Side-chain changes in a minibinder against a DUF3301 protein

The target is a DUF3301 domain-containing protein from Gammaproteobacteria.

Target sequence: MFDLQSILWLTLIFLAIYYWRGALLVKDRAYAAAQKRCDEMQVQLLDENVYLRRLWFKRNDLGKLSLWRAFYFEFTVTGGDRYYGRVIMLGSRITQVELDPHRLH

Starting binder sequence: GPPPPSEEAEFRREARALIALNRRLIPIIERIMEEMGEEAERRAEEGEPYEDEEEMEEVAEKALLLLGIAEALKFQNALLEAALA

Folding the sequences together gives this model.
């Protein structure tokens, strides 16, 4: 049933899926989370973008080494101010979305 | 039918050689990833972050690729060991 060629193909498929899931979708997920949090807090996400600012390697709950990333974004309360927030991800999982302290009017 | 004994013996030799190779490669790859993480932490602590978003994303892409390769080799060894059982 398993021969060497099949094992090599399964390995390549695993790598492709792993890379695609971790690399190609994560920024979109971070942006969606930032937008959702801004909507919940009734603030406006600026520049329609999140940008990667920090990274580290950490183990997840299963003990597997994963890439820790902090995506930063900017938002406004009144249109004339600018504040920072961040989306913290471990692998493809969002662990935290934070908004810096800001004035409500 | 089952494969001839010579083909099975060749498969088993090749499978064991690949397992041994992967066992040597995995810790090398993991050490490279650890060094990348230490460099990123050092830059953050010294106030010298990567210059722009593109540079940071390239580092993350390389890190993710290395992580994916290490995990893929572990997956391959699990399959090879199952095939030899």
């Amino acid at each position: 049933m398993f021969d060497l060629q099949s094992i090599l193909w399964l390995t390549l498929i695993f790598l492709a899926i792993y890379y695609w899931r971790g690399a190609l979708l994560v920024k979109d997920r971070a942006y969606a989370a930032a937008q959702k949090r801004c909507d919940e807090m009734q603030v406006q996400l600026l520049d329609e973008n999140v940008y990667l600012r920090r990274l580290w390697f950490k183990r997840n709950d299963l003990g597997k080494l994963s890439l820790w990333r902090a995506f930063y974004f900017e938002f406004t309360v009144t249109g004339g101010d600018r504040y920072y927030g961040r989306v913290i991800m471990l692998g493809s999982r969002i662990t935290q979305v934070e908004l810096d302290p800001h004035r409500l009017h | 039918g089952p494969p001839p004994p010579s083909e099975e013996a060749e498969f088993r030799r090749e499978a064991r050689a690949l397992i041994a190779l992967n066992r040597r490669l995995i810790p090398i790859i993991e050490r490279i990833m650890e060094e990348m993480g230490e460099e990123a932490e050092r830059r953050a602590e010294e106030g010298e972050p990567y210059e722009d978003e593109e540079e940071m994303e390239e580092v993350a892409e390389k890190a993710l690729l290395l992580l994916g390769i290490a995990e893929a080799l572990k997956f391959q060894n699990a399959l090879l060991e199952a095939a030899l059982a």

All structures and binding outcomes described here are computed, and none is measured.

The first design makes the change G37A in the binder's first helix, where glycine grazes target W56 and F57. Introduced into this binder, G37A is predicted to be neutral for binding. Alanine rests more fully against both rings, apparently fitting without adding much. The starting sequence remains the working design.

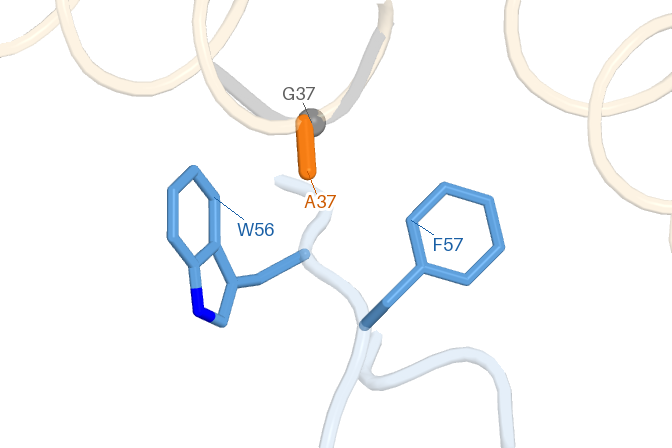
G37A is shown with the old residue in gray, the new side chain in orange, and target W56 and F57 in blue. Dashes in these pictures mark polar contacts in a single prediction; the discussion ignores those that don't recur across predictions.

The next design combines M56A and E71L in the second helix. Binder M56 lies on target strand residues L52, R54 and L55, while binder E71 touches target F14 and Y18 and forms a salt bridge with target K64. The pair is a large predicted loss for binding. No reliable bound arrangement emerges; reduced packing, the missing charge or both could be responsible.

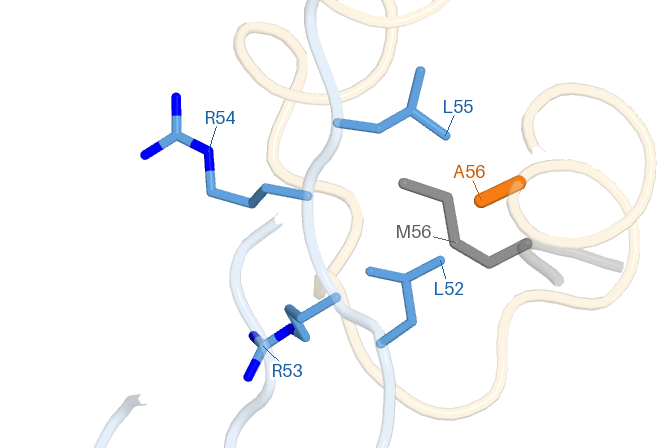
M56A is shown near target L52, R53, R54 and L55, with the variant laid onto the earlier design's pose.

L67D replaces a second-helix leucine that sits against target Y18, L65 and S66. Relative to the working design, it is predicted to favor complex formation strongly. Aspartate hydrogen-bonds to target Y18 and pairs with target K64, and binder E34 gains a salt bridge to target R59. A carboxylate probably suits the nearby hydroxyl and positive charge better than leucine does. L67D is carried forward.

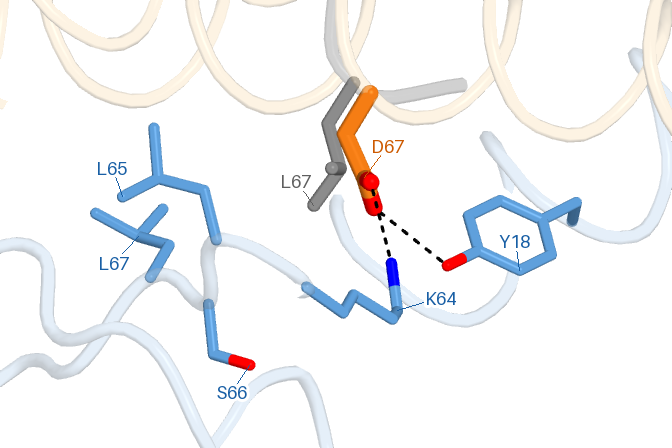
L67D is shown with target Y18, K64, L65, S66 and L67.

A40V enlarges a first-helix alanine that brushes target L55. The thing to know about A40V is that it leaves the modelled interaction about the same. Valine makes fuller contact with that leucine, but this extra packing seems to matter little, and alanine stays.

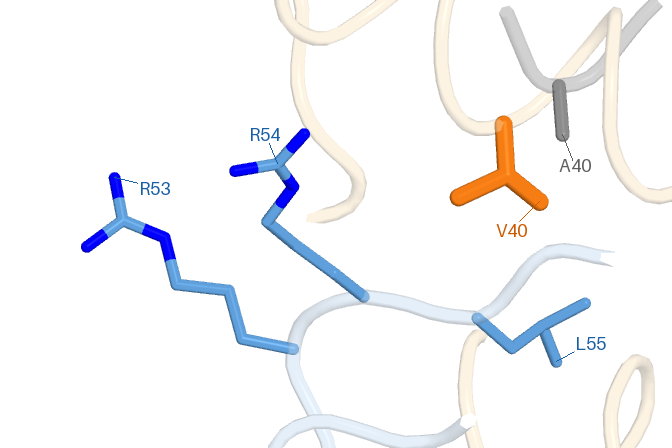
A40V is shown beside target R53, R54 and L55.

A60Y and E61Y come together in the second helix. Binder A60 lightly touches target L52, L55 and L67, and binder E61 just reaches target Y19. If both changes were made, binding would be expected to suffer. Binder Y60 meets target L55 and hydrogen-bonds to target R69, while binder Y61 meets target A23. However, binder V59, L64 and D67 each lose a contact, suggesting that the added bulk displaces established interactions.

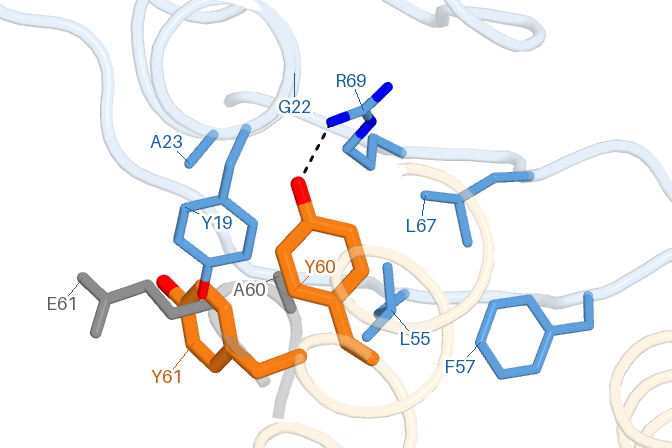
A60Y and E61Y are shown among target residues including Y19, A23, L55 and R69.

I69R replaces a second-helix isoleucine resting on target L15. In this binder, it is a predicted setback for binding. Arginine only skims target L15 and Y19, and binder L64 comes away from target Y19, G22 and A23. A long charged side chain probably sits poorly on this largely nonpolar helix.

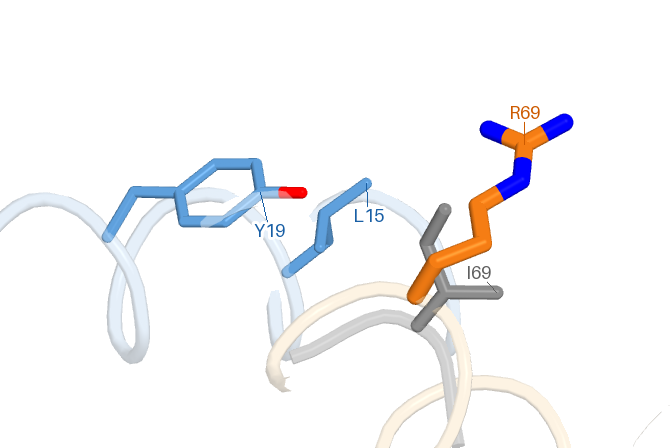
I69R is shown with target L15 and Y19.

G37L and L65I alter one residue in each helix, the glycine faintly touching target F57 and the leucine faintly touching target Y19. Together they are a large loss for computed binding. Binder L37 presses on target W56, F57 and L65, binder I65 stays marginal, and contacts along the target strands rearrange. Crowding at position 37 is plausible, though this pair cannot separate the two changes.

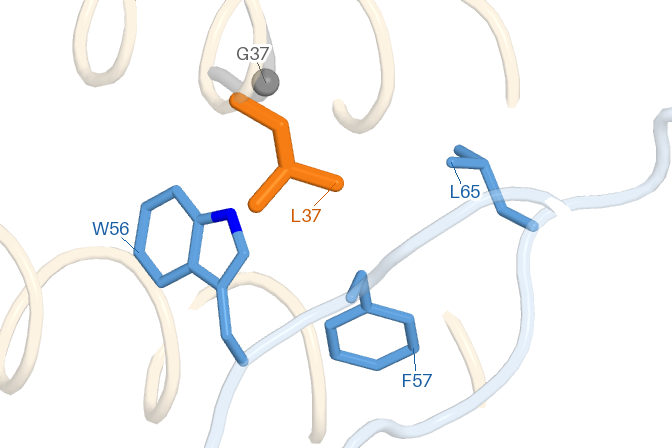
G37L is shown near target W56, F57 and L65, with the old binder laid onto the new pose.

G68D changes a second-helix glycine in slight contact with target L15 and Y18. Compared with the working design, it seems to disfavor the modelled complex. The aspartate lies against target Y19, while neighboring binder D67 loses both its hydrogen bond and its packing with target Y18. The new side chain may push the helices out of alignment.

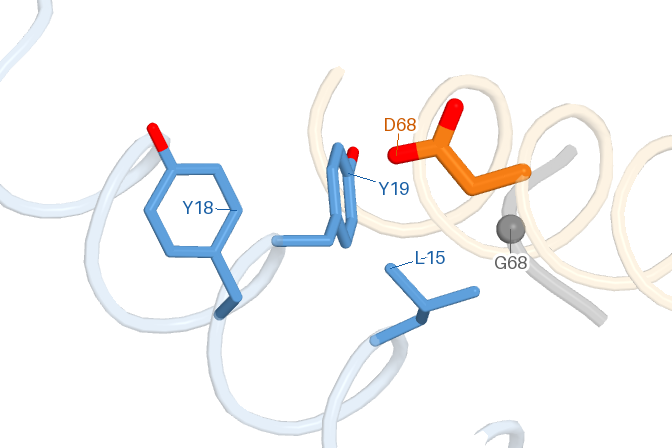
G68D is shown with target L15, Y18 and Y19.

A9E changes a first-helix alanine with no consistent target contact. It leaves the predicted interaction essentially alone. Glutamate finds no steady partner either, probably because the position lies outside the interface, and the change is not kept.

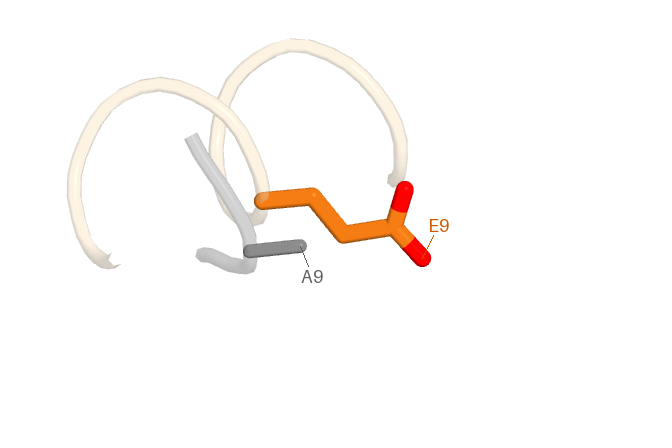
A9E is shown with no target residue close enough to draw.

V59S and D67R alter a second-helix valine lying on target L55 and the aspartate that engages target Y18 and K64. With both made, binding is expected to be badly compromised. The binder can no longer be placed with confidence. Arginine may repel the target lysine, and serine offers less nonpolar surface, but their shares are unknown.

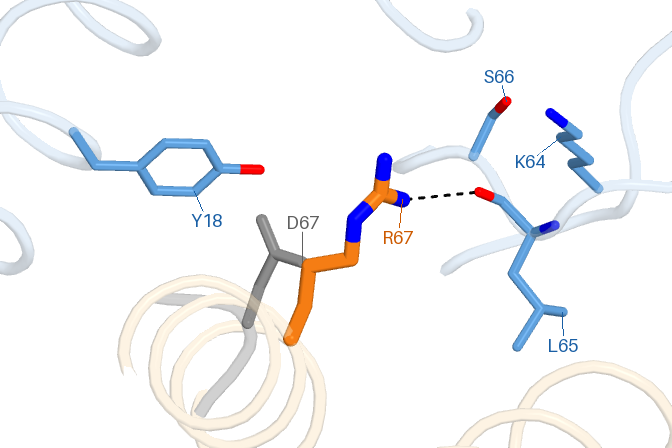
D67R is shown with target Y18, K64, L65 and S66.

A72H replaces a second-helix alanine tucked against target F14 and L15. Introduced here, it is a severe setback for predicted binding. No dependable complex forms in the calculation, suggesting that a ring cannot fit where the methyl group sits.

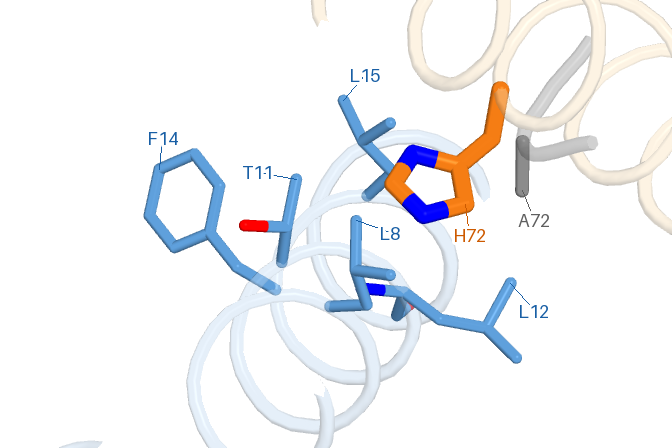
A72H is shown among target L8, T11, L12, F14 and L15.

G37L now appears alone, at the glycine that grazes target F57. It is a large predicted loss for binding, so this change needs no help from L65I to do harm. Leucine contacts target F57 and L65, while binder E53, L64 and D67 lose contacts. It probably acts as a wedge between the proteins.

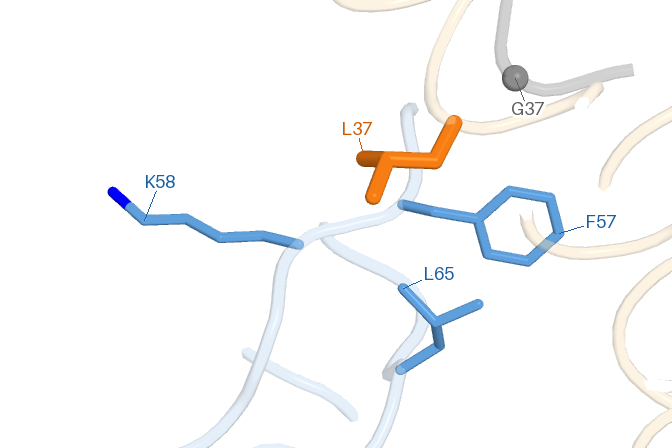
G37L is shown with target F57, K58 and L65.

G68R returns to the glycine beside target L15 and Y18. Relative to the working design, it strongly disfavors complex formation in the prediction. The binder has no convincing placement. Since aspartate also hurts here, the site seems to resist bulk or buried charge of either sign.

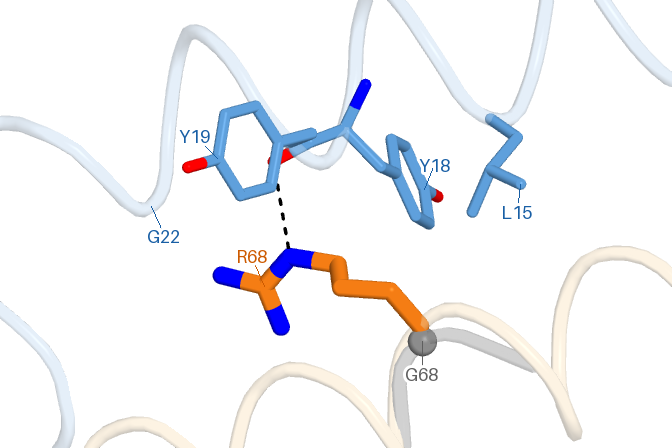
G68R is shown with target L15, Y18, Y19 and G22.

A40Q revisits the alanine bordering target L55. The point to note is that it leaves computed binding about level, and it is not kept. Glutamine only brushes that leucine, so the position appears tolerant. Binder E53 leaves target Y51 and binder D67 loses its salt bridge, which cautions against blaming those losses alone in other designs.

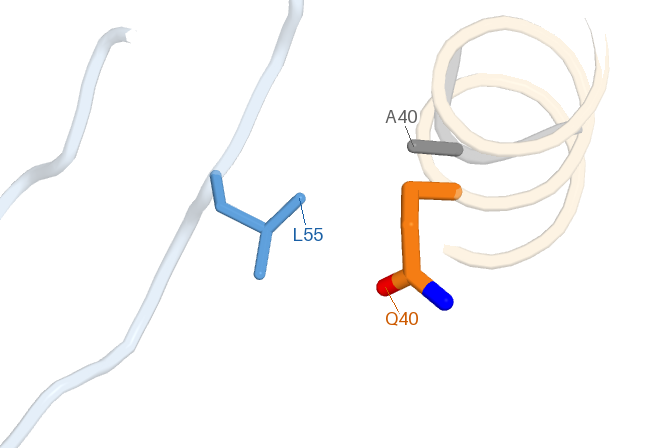
A40Q is shown beside target L55.

G37V puts a branched side chain on the glycine near target F57. If it were made, binding would be expected to fall sharply. No trustworthy bound structure results. With alanine tolerated and both valine and leucine harmful, the likely limit here is size.

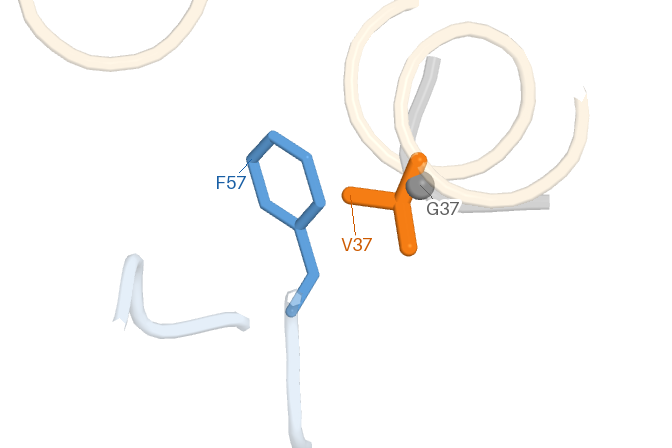
G37V is shown near target F57, with the variant laid onto the earlier design's pose.

M33K and L64E replace a first-helix methionine on target L65 and a second-helix leucine spanning target Y19, G22, A23 and L67. In this binder, the pair is a modelled setback for binding. Binder K33 makes only glancing contacts, while binder E64 gains a salt bridge to target R69 but leaves target G22 and A23. The new charge pair probably fails to repay the lost nonpolar packing.

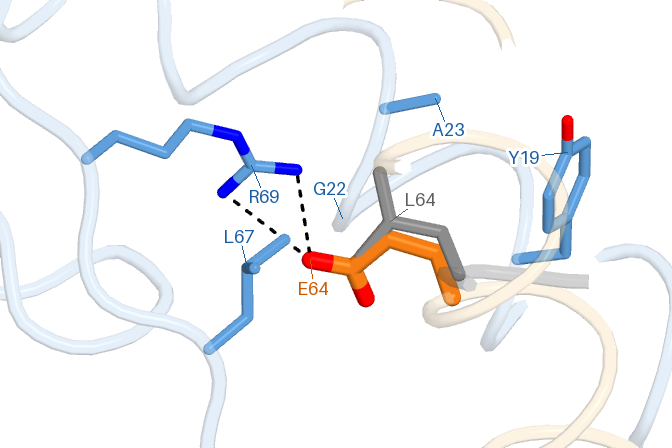
L64E is shown with target Y19, G22, A23, L67 and R69.

E53K and D67P change a second-helix glutamate touching target Y51 and the aspartate paired with target Y18 and K64. They are a large loss for predicted binding. Binder K53 has no stable partner, binder P67 scarcely reaches target Y18, and binder L64 and I69 lose packing. Proline may distort the helix as well as remove polar bonds, though the charge reversal could also contribute.

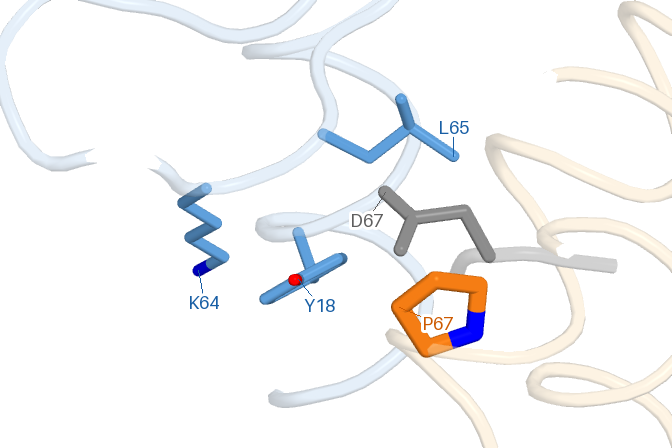
D67P is shown with target Y18, K64 and L65.

A63F and G68A enlarge two second-helix residues, an alanine on target F57 and the glycine skimming target L15 and Y18. Against the working design, they are predicted to favor complex formation. Binder F63 reaches target F57, L65 and L67, and binder A68 settles against target Y18 and Y19, although binder I69 leaves target L15. Better filling of nonpolar space is the likely reason, but neither change is tested alone. Both join L67D in the working design.

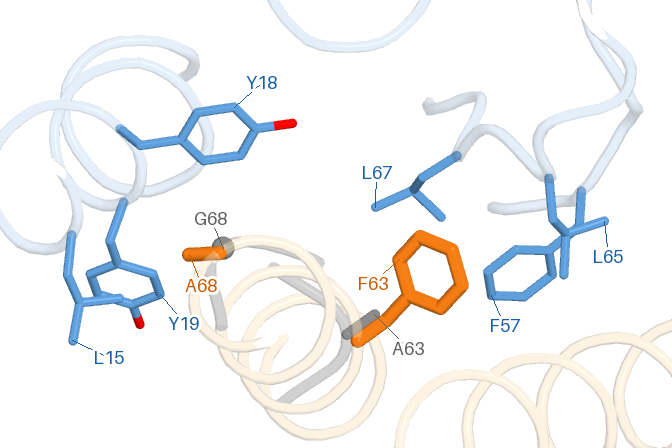
A63F and G68A are shown with target L15, Y18, Y19, F57, L65 and L67.

F75V shrinks a second-helix phenylalanine that covers target L10, T11 and F14. The thing to know about F75V is that it weakens the predicted interaction. Valine reaches only target F14, apparently too short to span the patch, so phenylalanine stays.

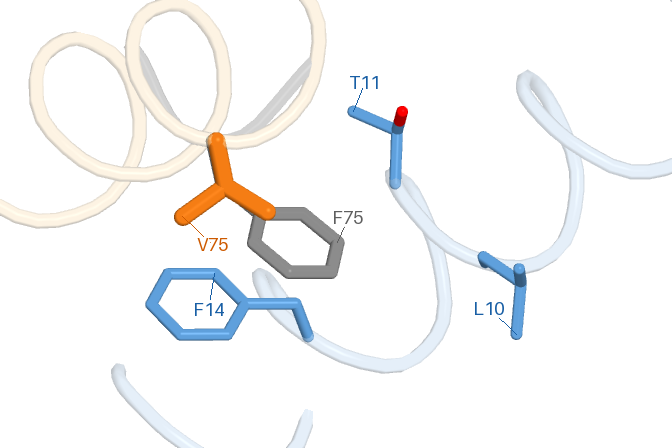
F75V is shown with target L10, T11 and F14.

The best design overall carries A63F, L67D and G68A. It is predicted to bind far better than the start, and its interface is modelled with confidence.

Final binder sequence: GPPPPSEEAEFRREARALIALNRRLIPIIERIMEEMGEEAERRAEEGEPYEDEEEMEEVAEKFLLLDAIAEALKFQNALLEAALA

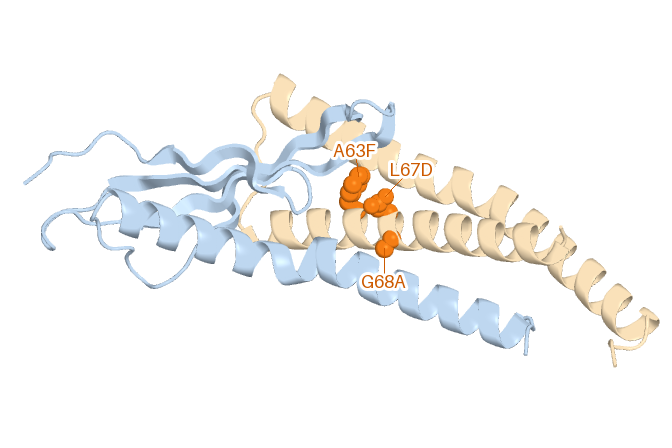
The final complex is shown with the target in pale blue, the binder in pale orange, and side chains that differ from the start as orange spheres.

The predictions favor a binder whose second helix lays nonpolar side chains across the target's helix and strands. Binder F75 covers target L10, T11 and F14. On the evidence of paired changes, binder M56 and V59 suit the strand around target L55, binder F63 suits target F57, L65 and L67, and binder L64 suits target Y19 and A23. Beside target Y18 and K64 the preference turns acidic, with aspartate at binder position 67 and a second salt bridge from binder E71.

Where the proteins approach closely, the predictions favor small binder residues: glycine or alanine at 37 and 68, and alanine at 72. Binder positions 9 and 40 tolerate the changes tried. The things to avoid are bulk at the tight sites, charge at 68, arginine at 69 and a shortened side chain at 75. Less certainly, since they come in pairs, the same goes for arginine or proline at 67, tyrosines at 60 and 61, and charges at 33 and 64.